Side-chain substitutions in a minibinder against a Brassica pectinesterase inhibitor domain-containing protein

The target is a pectinesterase inhibitor domain-containing protein from Brassica.

Target sequence: MCYNSLSSYSSTIKSDPIKLCITSLNINLKSAKKASSVVSSLLKKAKSTSSPEVPILKDCLEEMKDTVDELKQATAEMKNLNGGGISKEEHLRNVKTWVSSALTDESTCTDELEEGEANADTKKKVKKAISELSWTTSNTLALMTNYLGY

Starting minibinder sequence: NESEELLKEIKKLLRELGKNDDNNRKIHFKIFKLMFNLPVEDLKKAKKKAKEIIKEVDDDEKVKEGFQQIIEIIEAIIEDKEEEEQ

In silico complex, binder last:
């Protein structure tokens, strides 16, 4: 009910589900870069103190770099749905695969962090950043399912 | 005004977050949709008001953290829209 008065402006934007998905991917990618920066900063600090959490943070940073790369590929593919000599449907399946892989990499980092010897402050900061990232990754998947029918 | 009504709805949704991951994902997506299609000017207003709400809800850490996350999402949307002008 309150939705109708708030959504009157945005209805034009919602009429293009491909554009909506591309914008969601851009937001998703920015969040992944922020999470990567958080982990990188913590790794730098851990190295300067020879902390036992260095190996865990190195592994998590690699997962975040993979996440960034996967989201970059998803975004590029979403912008090129008529290219590559394959159908639009095949492109969208590839995009979903890339975004799903990103979500898996995000979970792998948090799982490794919980199993390792990271201190409580490091765990809190990384989990907060990845929670924000996972929120946007899940939203991108939901847009693909609900608005693109994939 | 419309930004206040939007943030009141978001506040209610954040309070519904709980133990069920599937329900939480539905809540997160609903919040995302409310913000996603707003013009930059409305997003800037919502950001300012979200910061005010954070000060008002000192005793509700879940809602406070939720609005902190929302501010990050709003900033990312604004940055994306402003980059398209290059």
């Amino acid at each position: 009910m309150c939705y109708n008065s708030l959504s009157s402006y945005s209805s034009t934007i919602k009429s293009d589900p491909i554009k909506l998905c591309i914008t969601s991917l851009n937001i998703n990618l920015k969040s992944a870069k922020k999470a990567s920066s958080v982990v990188s900063s913590l790794l730098k600090k851990a190295k300067s103190t020879s902390s036992p959490e260095v190996p865990i943070l190195k592994d998590c940073l690699e997962e975040m770099k993979d996440t960034v790369d996967e989201l970059k590929q998803a975004t590029a593919e979403m912008k090129n749905l008529n290219g590559g000599g394959i159908s639009k449907e095949e492109h969208l399946r590839n995009v979903k695969t890339w975004v799903s892989s990103a979500l898996t990499d995000e979970s792998t980092c948090t799982d490794e962090l919980e199993e390792g010897e990271a201190n409580a402050d490091t765990k809190k900061k990384v989990k907060k950043a990845i929670s924000e990232l996972s929120w946007t990754t899940s939203n991108t998947l939901a847009l693909m399912t609900n608005y693109l029918g994939y | 005004n419309e930004s206040e009504e939007l943030l009141k709805e978001i506040k209610k949704l954040l309070r519904e977050l709980g133990k069920n991951d599937d329900n939480n994902r539905k809540i997160h997506f609903k919040i995302f949709k409310l913000m996603f299609n707003l013009p930059v000017e409305d997003l800037k207003k919502a950001k300012k008001k979200a910061k005010e709400i954070i000060k008002e809800v000192d005793d509700d850490e879940k809602v406070k953290e939720g609005f902190q996350q929302i501010i990050e999402i709003i900033e990312a949307i604004i940055e994306d829209k402003e980059e398209e002008e290059q």

None of these binders has been made or assayed, and every structure and outcome is computed.

The first variant combines p.Gly18Ala, p.Gln68Glu, p.Glu72His and p.Ala76Leu, and it outperforms the starting design in silico. On binder helix 4, Ala76 only grazes the target's Ile27 and Lys30, whereas the longer Leu76 rests against both and reaches Ser31 and Lys34. Position 72 trades a salt bridge with target Lys34 for hydrogen bonds to Ser31 and Glu132. Glu68 settles against target Lys128, while Ala18 makes no lasting contact. The pose shifts, and binder Asp80 loses its hydrogen bond to target Asn26. Fuller packing along helix 4 is a plausible cause, although no substitution can be credited alone. This variant becomes the parent.

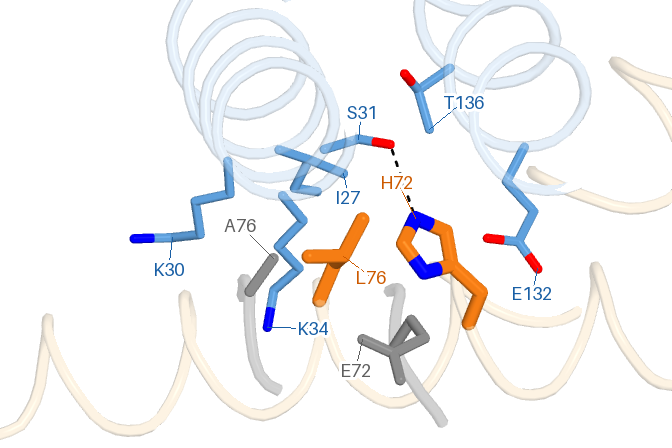
The p.Ala76Leu and p.Glu72His sites near target Ile27, Lys30, Ser31, Lys34 and Glu132, with old side chains gray, new ones orange and target residues blue. In every panel, a dashed line is a polar contact in that particular model; the discussion ignores those that don't recur across predictions.

The substitution p.Phe29Lys is predicted to weaken binding greatly. In the parent, this helix 2 phenylalanine lies against the target's Ala142, Leu143, Asn146 and Tyr147, and with lysine the binder cannot be placed reliably. A charged, flexible chain is probably a poor replacement for a ring on this largely nonpolar patch. The parent is kept.

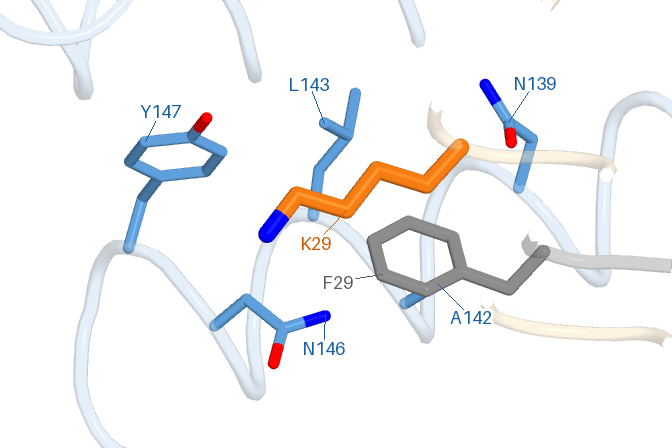
The p.Phe29Lys site with target Ala142, Leu143, Asn146 and Tyr147.

At the same position, p.Phe29Tyr ranks about level with the parent. Tyrosine keeps the contacts with target Ala142, Leu143 and Tyr147, gives up Asn146, and adds a hydrogen bond to Tyr147. The aromatic ring appears to be what matters, since the extra polar interaction brings no evident gain. Phenylalanine stays.

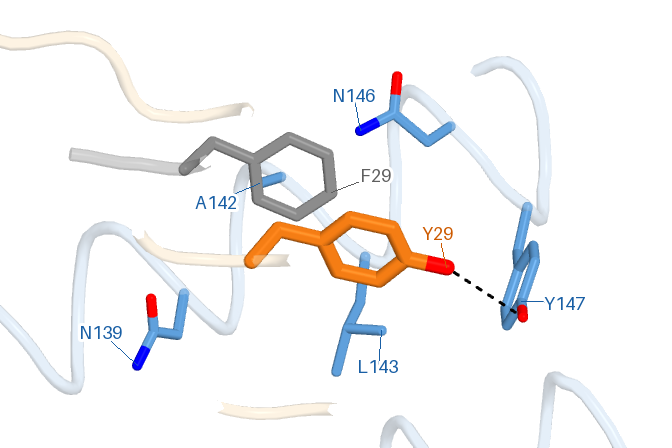
The p.Phe29Tyr site with target Ala142, Leu143, Asn146 and Tyr147.

A variant carrying p.Ile31Trp, p.Glu68Ala and p.Glu85Asp is a poorer predicted binder. Ile31 on helix 2 sits against target Trp135, but the bulkier tryptophan scarcely reaches it. Ala68 loses the contact with target Lys128, and position 85 stays clear of the target. The pose moves, and binder His28 loses its backbone hydrogen bond to Trp135. Either misplaced bulk or the shortened side chain at 68 could be responsible, and the variant is dropped.

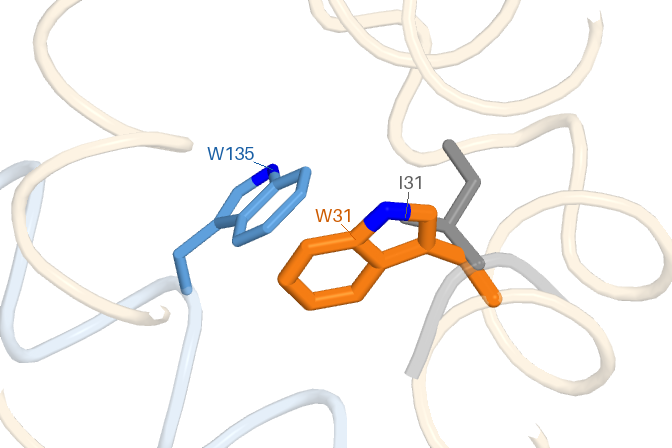
The p.Ile31Trp site beside target Trp135, with the old binder laid onto the new pose.

Together, p.Leu14Ile, p.His28Leu and p.His72Lys underperform the parent by a wide margin in silico. In the parent, Leu14 brushes target Trp135, His28 leans on it and shares a backbone hydrogen bond with it, and His72 hydrogen-bonds to target Ser31 and Glu132. The variant has no dependable docked structure. Lysine at 72 may be unwelcome so near the target's own lysines, but the three effects cannot be separated, and none of the changes is kept.

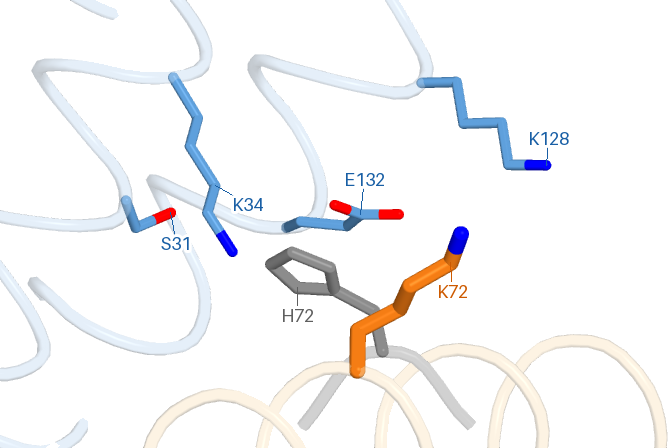
The p.His72Lys site with target Ser31, Lys34, Lys128 and Glu132.

With p.Glu84Leu, the design is expected to be a weaker binder. Glu84, near the end of helix 4, has only a glancing contact with target Thr23, yet the leucine variant has no well-defined placement. So marginal a contact does not explain the result. Glutamate is retained.

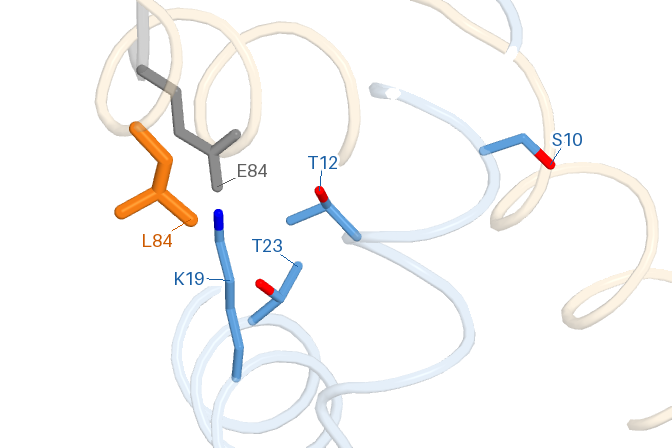
The p.Glu84Leu site with target Lys19 and Thr23.

The p.Gln69Phe variant ranks worse than the parent. Gln69 on helix 4 hydrogen-bonds to target Ser131 while lying along Glu132 and Trp135, and with phenylalanine the complex becomes uncertain. A ring might seem a natural partner for tryptophan, but it cannot supply that hydrogen bond, and this partly polar site may need a flexible chain with a polar tip. The parent stands.

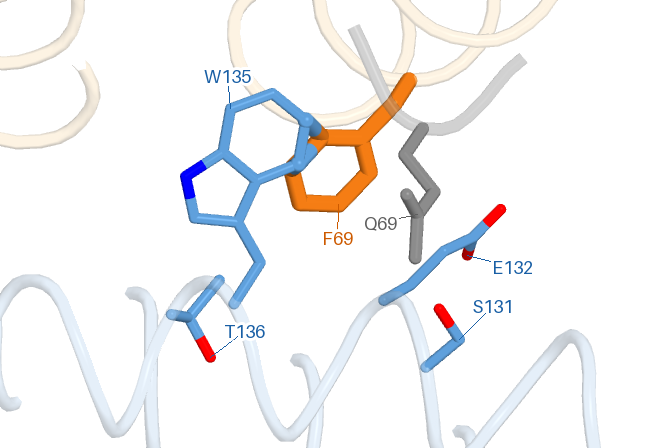
The p.Gln69Phe site with target Ser131, Glu132 and Trp135.

Reversing a charge with p.Glu85Lys leaves predicted binding essentially unchanged. Neither side chain at this position, next to the binder's C terminus, holds a contact with the target, which probably explains the indifference. The substitution is not adopted.

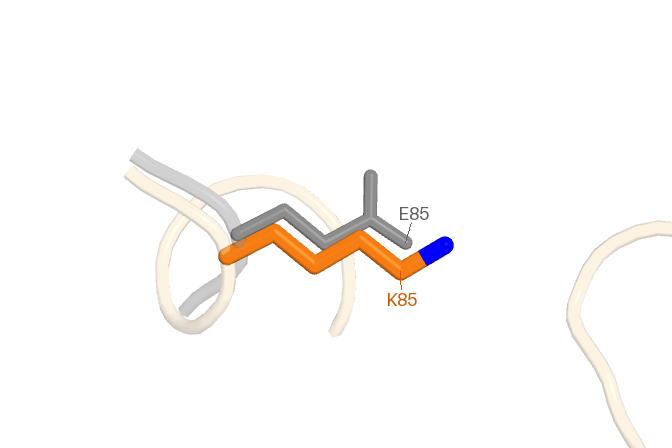
The p.Glu85Lys site, with the old binder laid onto the new pose and no target residue near enough to draw.

The p.Phe32Met variant performs much like the parent in silico. Both side chains on helix 2 lie against target Asn139. Nearby, binder His28 exchanges its backbone hydrogen bond to Trp135 for a hydrogen bond to Asn139, and binder Leu14 and Phe36 gain contacts with Trp135 and Ser24, respectively. Position 32 seems to accept a sizeable nonpolar group with or without a ring. Phe32 remains.

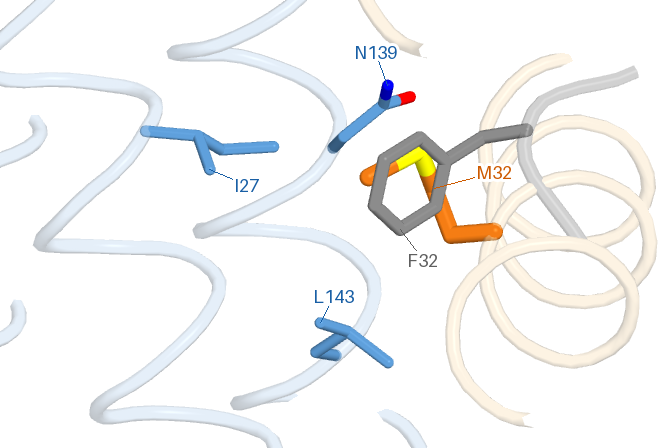
The p.Phe32Met site with target Ile27, Asn139 and Leu143.

Combining p.Phe29Met, p.Phe36Tyr, p.Asn37Lys and p.Val63Lys is predicted to weaken binding. The parent's Phe36, on helix 2, covers target Ile13, Leu20, Thr23 and Ile27, whereas Asn37 and Val63 make no stable contact. The variant cannot be docked with confidence. Losing the ring at 29 or bringing a hydroxyl into the nonpolar site at 36 could be costly, though the two lysines may contribute too. The set is discarded.

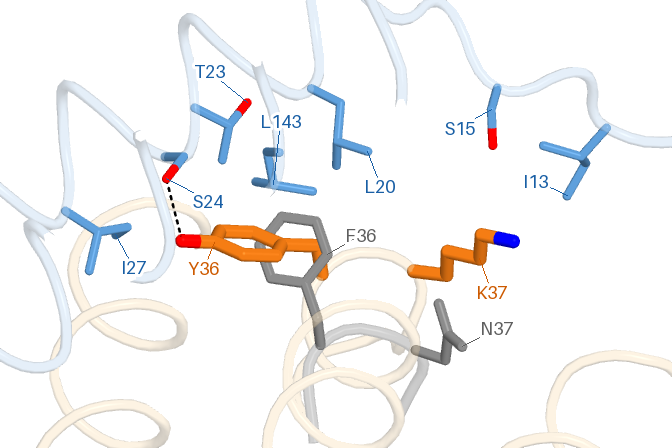
The p.Phe36Tyr and p.Asn37Lys sites with target Ile13, Leu20, Thr23 and Ile27.

On its own, p.Asn37Met yields a much better predicted binder. Where asparagine on helix 2 has no lasting partner, methionine reaches target Ile13. The pose shifts, bringing binder Arg25 from target Leu141 onto Trp135, Phe29 onto Asn139 and Phe32 onto Leu143. Binder Ile31 leaves Trp135, and His28 loses its backbone hydrogen bond there. The long nonpolar chain probably extends the hydrophobic patch beside Phe36, although the reseating may account for part of the gain. This variant is the new parent.

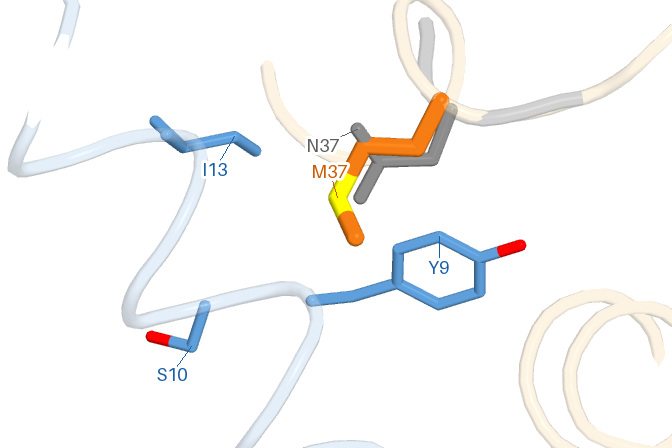
The p.Asn37Met site with target Tyr9, Ser10 and Ile13, the old binder laid onto the new pose.

The combination of p.Ser3Glu, p.Phe29Val, p.Phe36Glu and p.Asp80Arg ranks far worse. No reliable complex emerges, but the parent shows what is at stake. Valine removes the ring that covers target Asn139, Ala142 and Leu143, and glutamate puts a charge where Phe36 meets Leu20, Thr23, Ser24 and Ile27. Arginine replaces an acid that lies against target Ile27 and Lys30, while Ser3 has no contact to lose. Any of the three interface changes could be harmful, and the parent is unchanged.

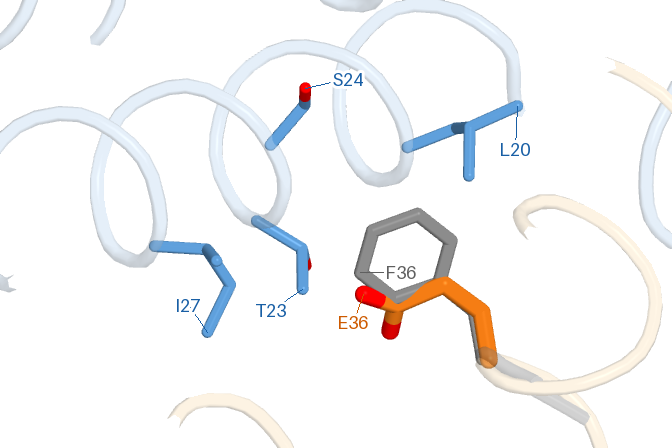
The p.Phe36Glu site with target Leu20, Thr23, Ser24 and Ile27, the variant laid onto the parent's pose.

Next, p.Lys33Val is predicted to strengthen binding. Lys33 on helix 2 lies against target Leu143 and Tyr147, whereas valine only skims Ile13 and Leu143. Elsewhere, binder Glu5 gains a backbone hydrogen bond to target Tyr9 and Phe32 moves from Leu143 to Thr136, but His72 loses its bond to Ser31. Valine's own contacts do not explain the gain, which may come from removing a charge beside a nonpolar surface. Val33 is carried forward.

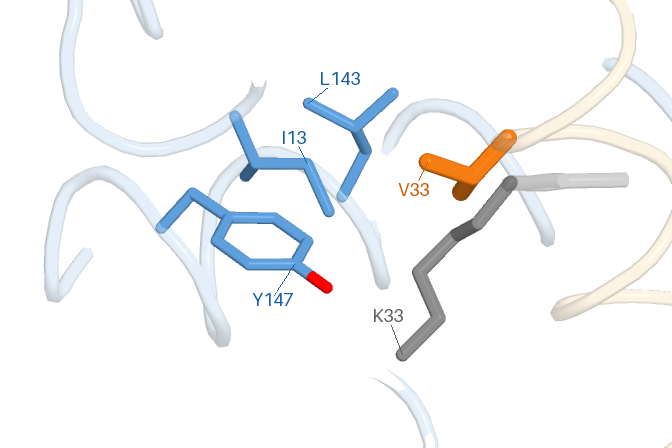
The p.Lys33Val site with target Ile13, Leu143 and Tyr147.

A design with p.Glu9Tyr, p.Leu76Ala, p.Glu79Asp and p.Glu83Asp is expected to be a much weaker binder. On helix 4, Ala76 keeps only target Ile27 of leucine's partners, losing Lys30, Ser31 and Lys34. Asp83 fails to make glutamate's salt bridge with target Lys30, and Asp79 loses a faint contact with Lys34. On helix 1, binder position 9 no longer touches the target's Tyr9. The helix 4 changes suggest that reach matters even when charge is conserved, though none is tested alone. The variant is set aside.

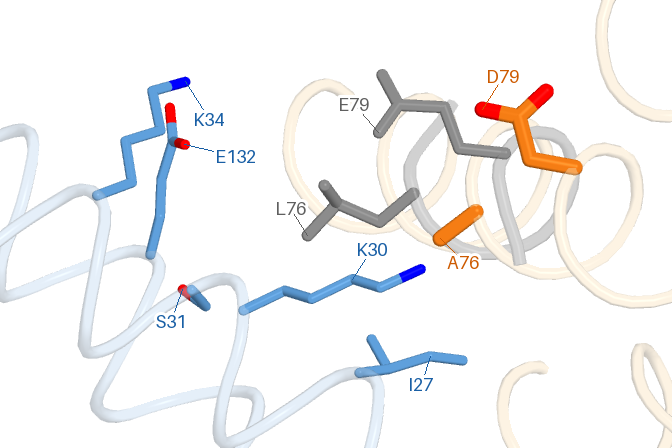
The p.Leu76Ala and p.Glu79Asp sites with target Ile27, Lys30, Ser31 and Lys34.

The variant with p.Phe29Met, p.Leu34Gln and p.Asp80Leu greatly underperforms in silico. Met29 still meets target Ala142 and Leu143, exchanging Asn139 for Asn146. Gln34 on helix 2 loses leucine's contact with target Leu6. Leu80 keeps target Ile27 and Lys30 and adds Asn26, but removes a negative charge beside that lysine. The pose shifts, and binder Glu5 and Leu6 part from target Tyr9. The new contacts apparently fail to make up for the altered chemistry, and the parent is retained.

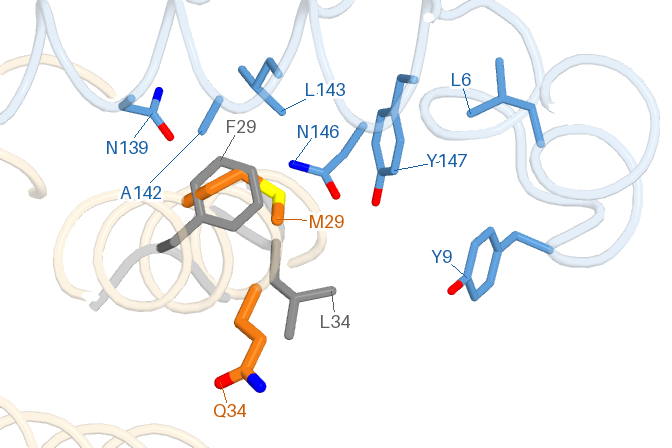
The p.Phe29Met and p.Leu34Gln sites with target Leu6, Tyr9, Ala142 and Leu143.

Introducing p.Arg25Leu gives a far poorer predicted binder. Arg25 on helix 2 lies against target Trp135, while leucine merely brushes Ser138. Binder His28 also loses its hydrogen bond to Asn139, and binder Glu5 and Lys30 lose their contacts with target Tyr9 and Leu6. Arginine's length and flat, charged tip can suit an indole ring, and may help to seat the binder as a whole. Arg25 stays.

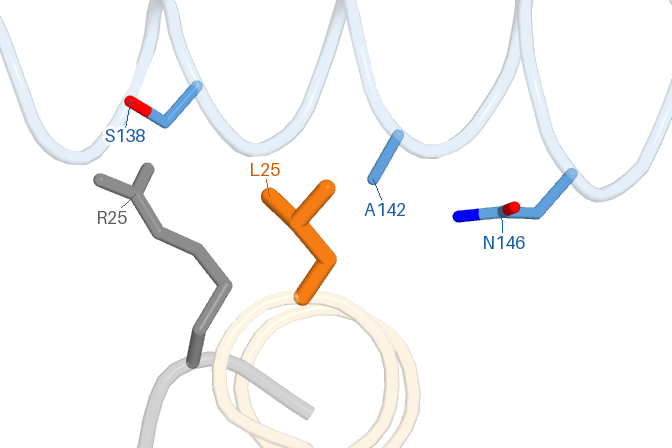
The p.Arg25Leu site with target Ser138, Ala142 and Asn146, the old binder laid onto the new pose.

A variant bearing p.His28Ala, p.Gly66Thr and p.Gln69Lys ranks better than the parent. Lys69 preserves the hydrogen bond to target Ser131 and lies along Ser131, Glu132 and Trp135, placing a positive charge near the glutamate. Ala28 gives up histidine's bond to Asn139 and most of its contact with Trp135, but binder Phe32 and Ile70 now meet that tryptophan, and His72 regains its bond to Ser31. Thr66 makes no lasting contact, though replacing glycine may steady helix 4. The benefit could lie in charge pairing, repacking or helix stability, and all three substitutions enter the parent.

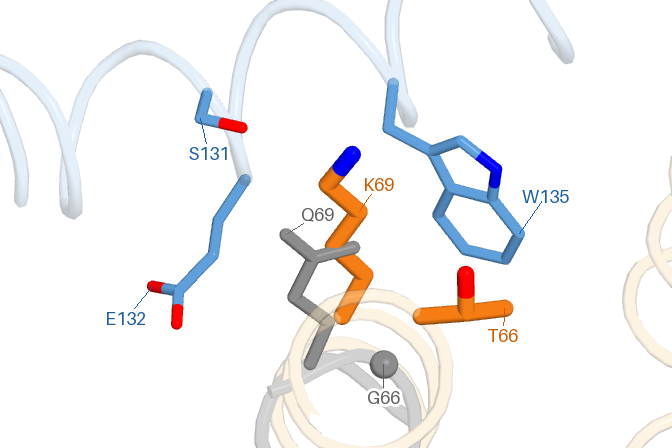
The p.Gln69Lys and p.Gly66Thr sites with target Ser131, Glu132 and Trp135.

The substitution p.Lys11Ser makes no appreciable difference to predicted binding. Neither residue at this helix 1 position engages the target, and a new hydrogen bond from binder Arg25 to target Asn139 brings no evident benefit. Lys11 is kept.

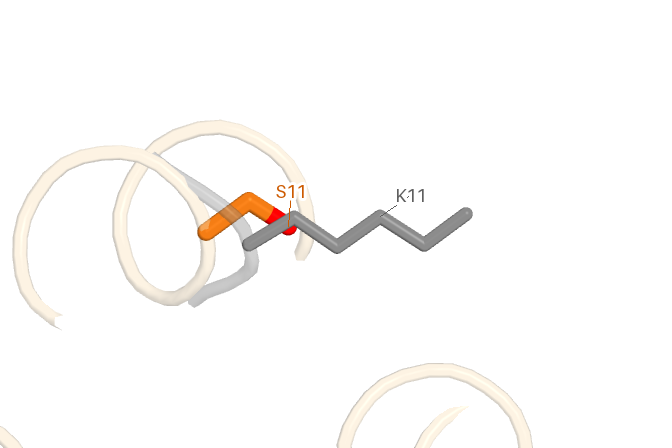
The p.Lys11Ser site, with no target residue near enough to draw.

The best design overall carries p.Gly18Ala, p.His28Ala, p.Lys33Val, p.Asn37Met, p.Gly66Thr, p.Gln68Glu, p.Gln69Lys, p.Glu72His and p.Ala76Leu. It far outperforms the starting design in silico, and its interface is modelled with confidence.

Final minibinder sequence: NESEELLKEIKKLLRELAKNDDNNRKIAFKIFVLMFMLPVEDLKKAKKKAKEIIKEVDDDEKVKETFEKIIHIIELIIEDKEEEEQ

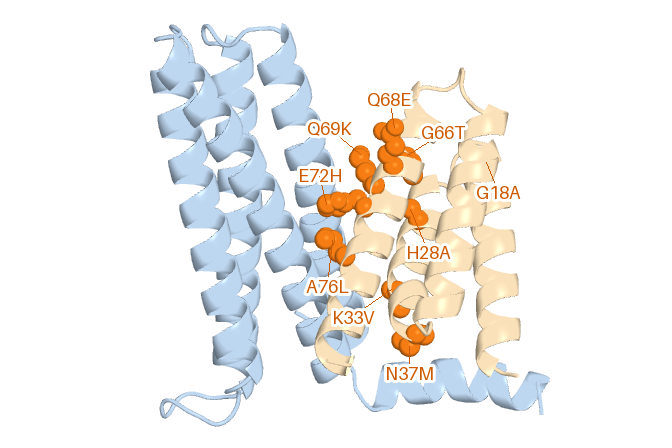
The final complex, with the target pale blue, the binder pale orange and side chains that differ from the start as orange spheres.

The predictions favor a largely nonpolar face on binder helix 2. They prefer an aromatic ring at 29 over target Ala142 and Leu143, accept phenylalanine or methionine at 32 beside Asn139, and favor methionine at 37 against Ile13 and valine over lysine at 33. Phe36 covers target Leu20, Thr23, Ser24 and Ile27, although its replacements are tested only in combinations. Arginine is strongly preferred to leucine at 25, even though it is not among the final model's main contacts.

On helix 4, the favored pattern is nonpolar packing flanked by polar groups. Binder Ile73, Leu76 and Ile77 gather around target Ile27, and Ile70 and Ile73 meet Trp135. Binder Lys69 and His72 hydrogen-bond to target Ser131, Ser31 and Glu132, while Glu68, Glu79 and Glu83 pair with target Lys128, Lys34 and Lys30, respectively. Much of this pattern rests on grouped substitutions or on the modelled structure alone.

The predictions argue against lysine at 29, phenylalanine at 69 and leucine at 25 or 84. With less certainty, they also disfavor a non-aromatic residue of any kind at 29, a polar group at 36, loss of the acid at 80, and shorter side chains at 76, 79 and 83.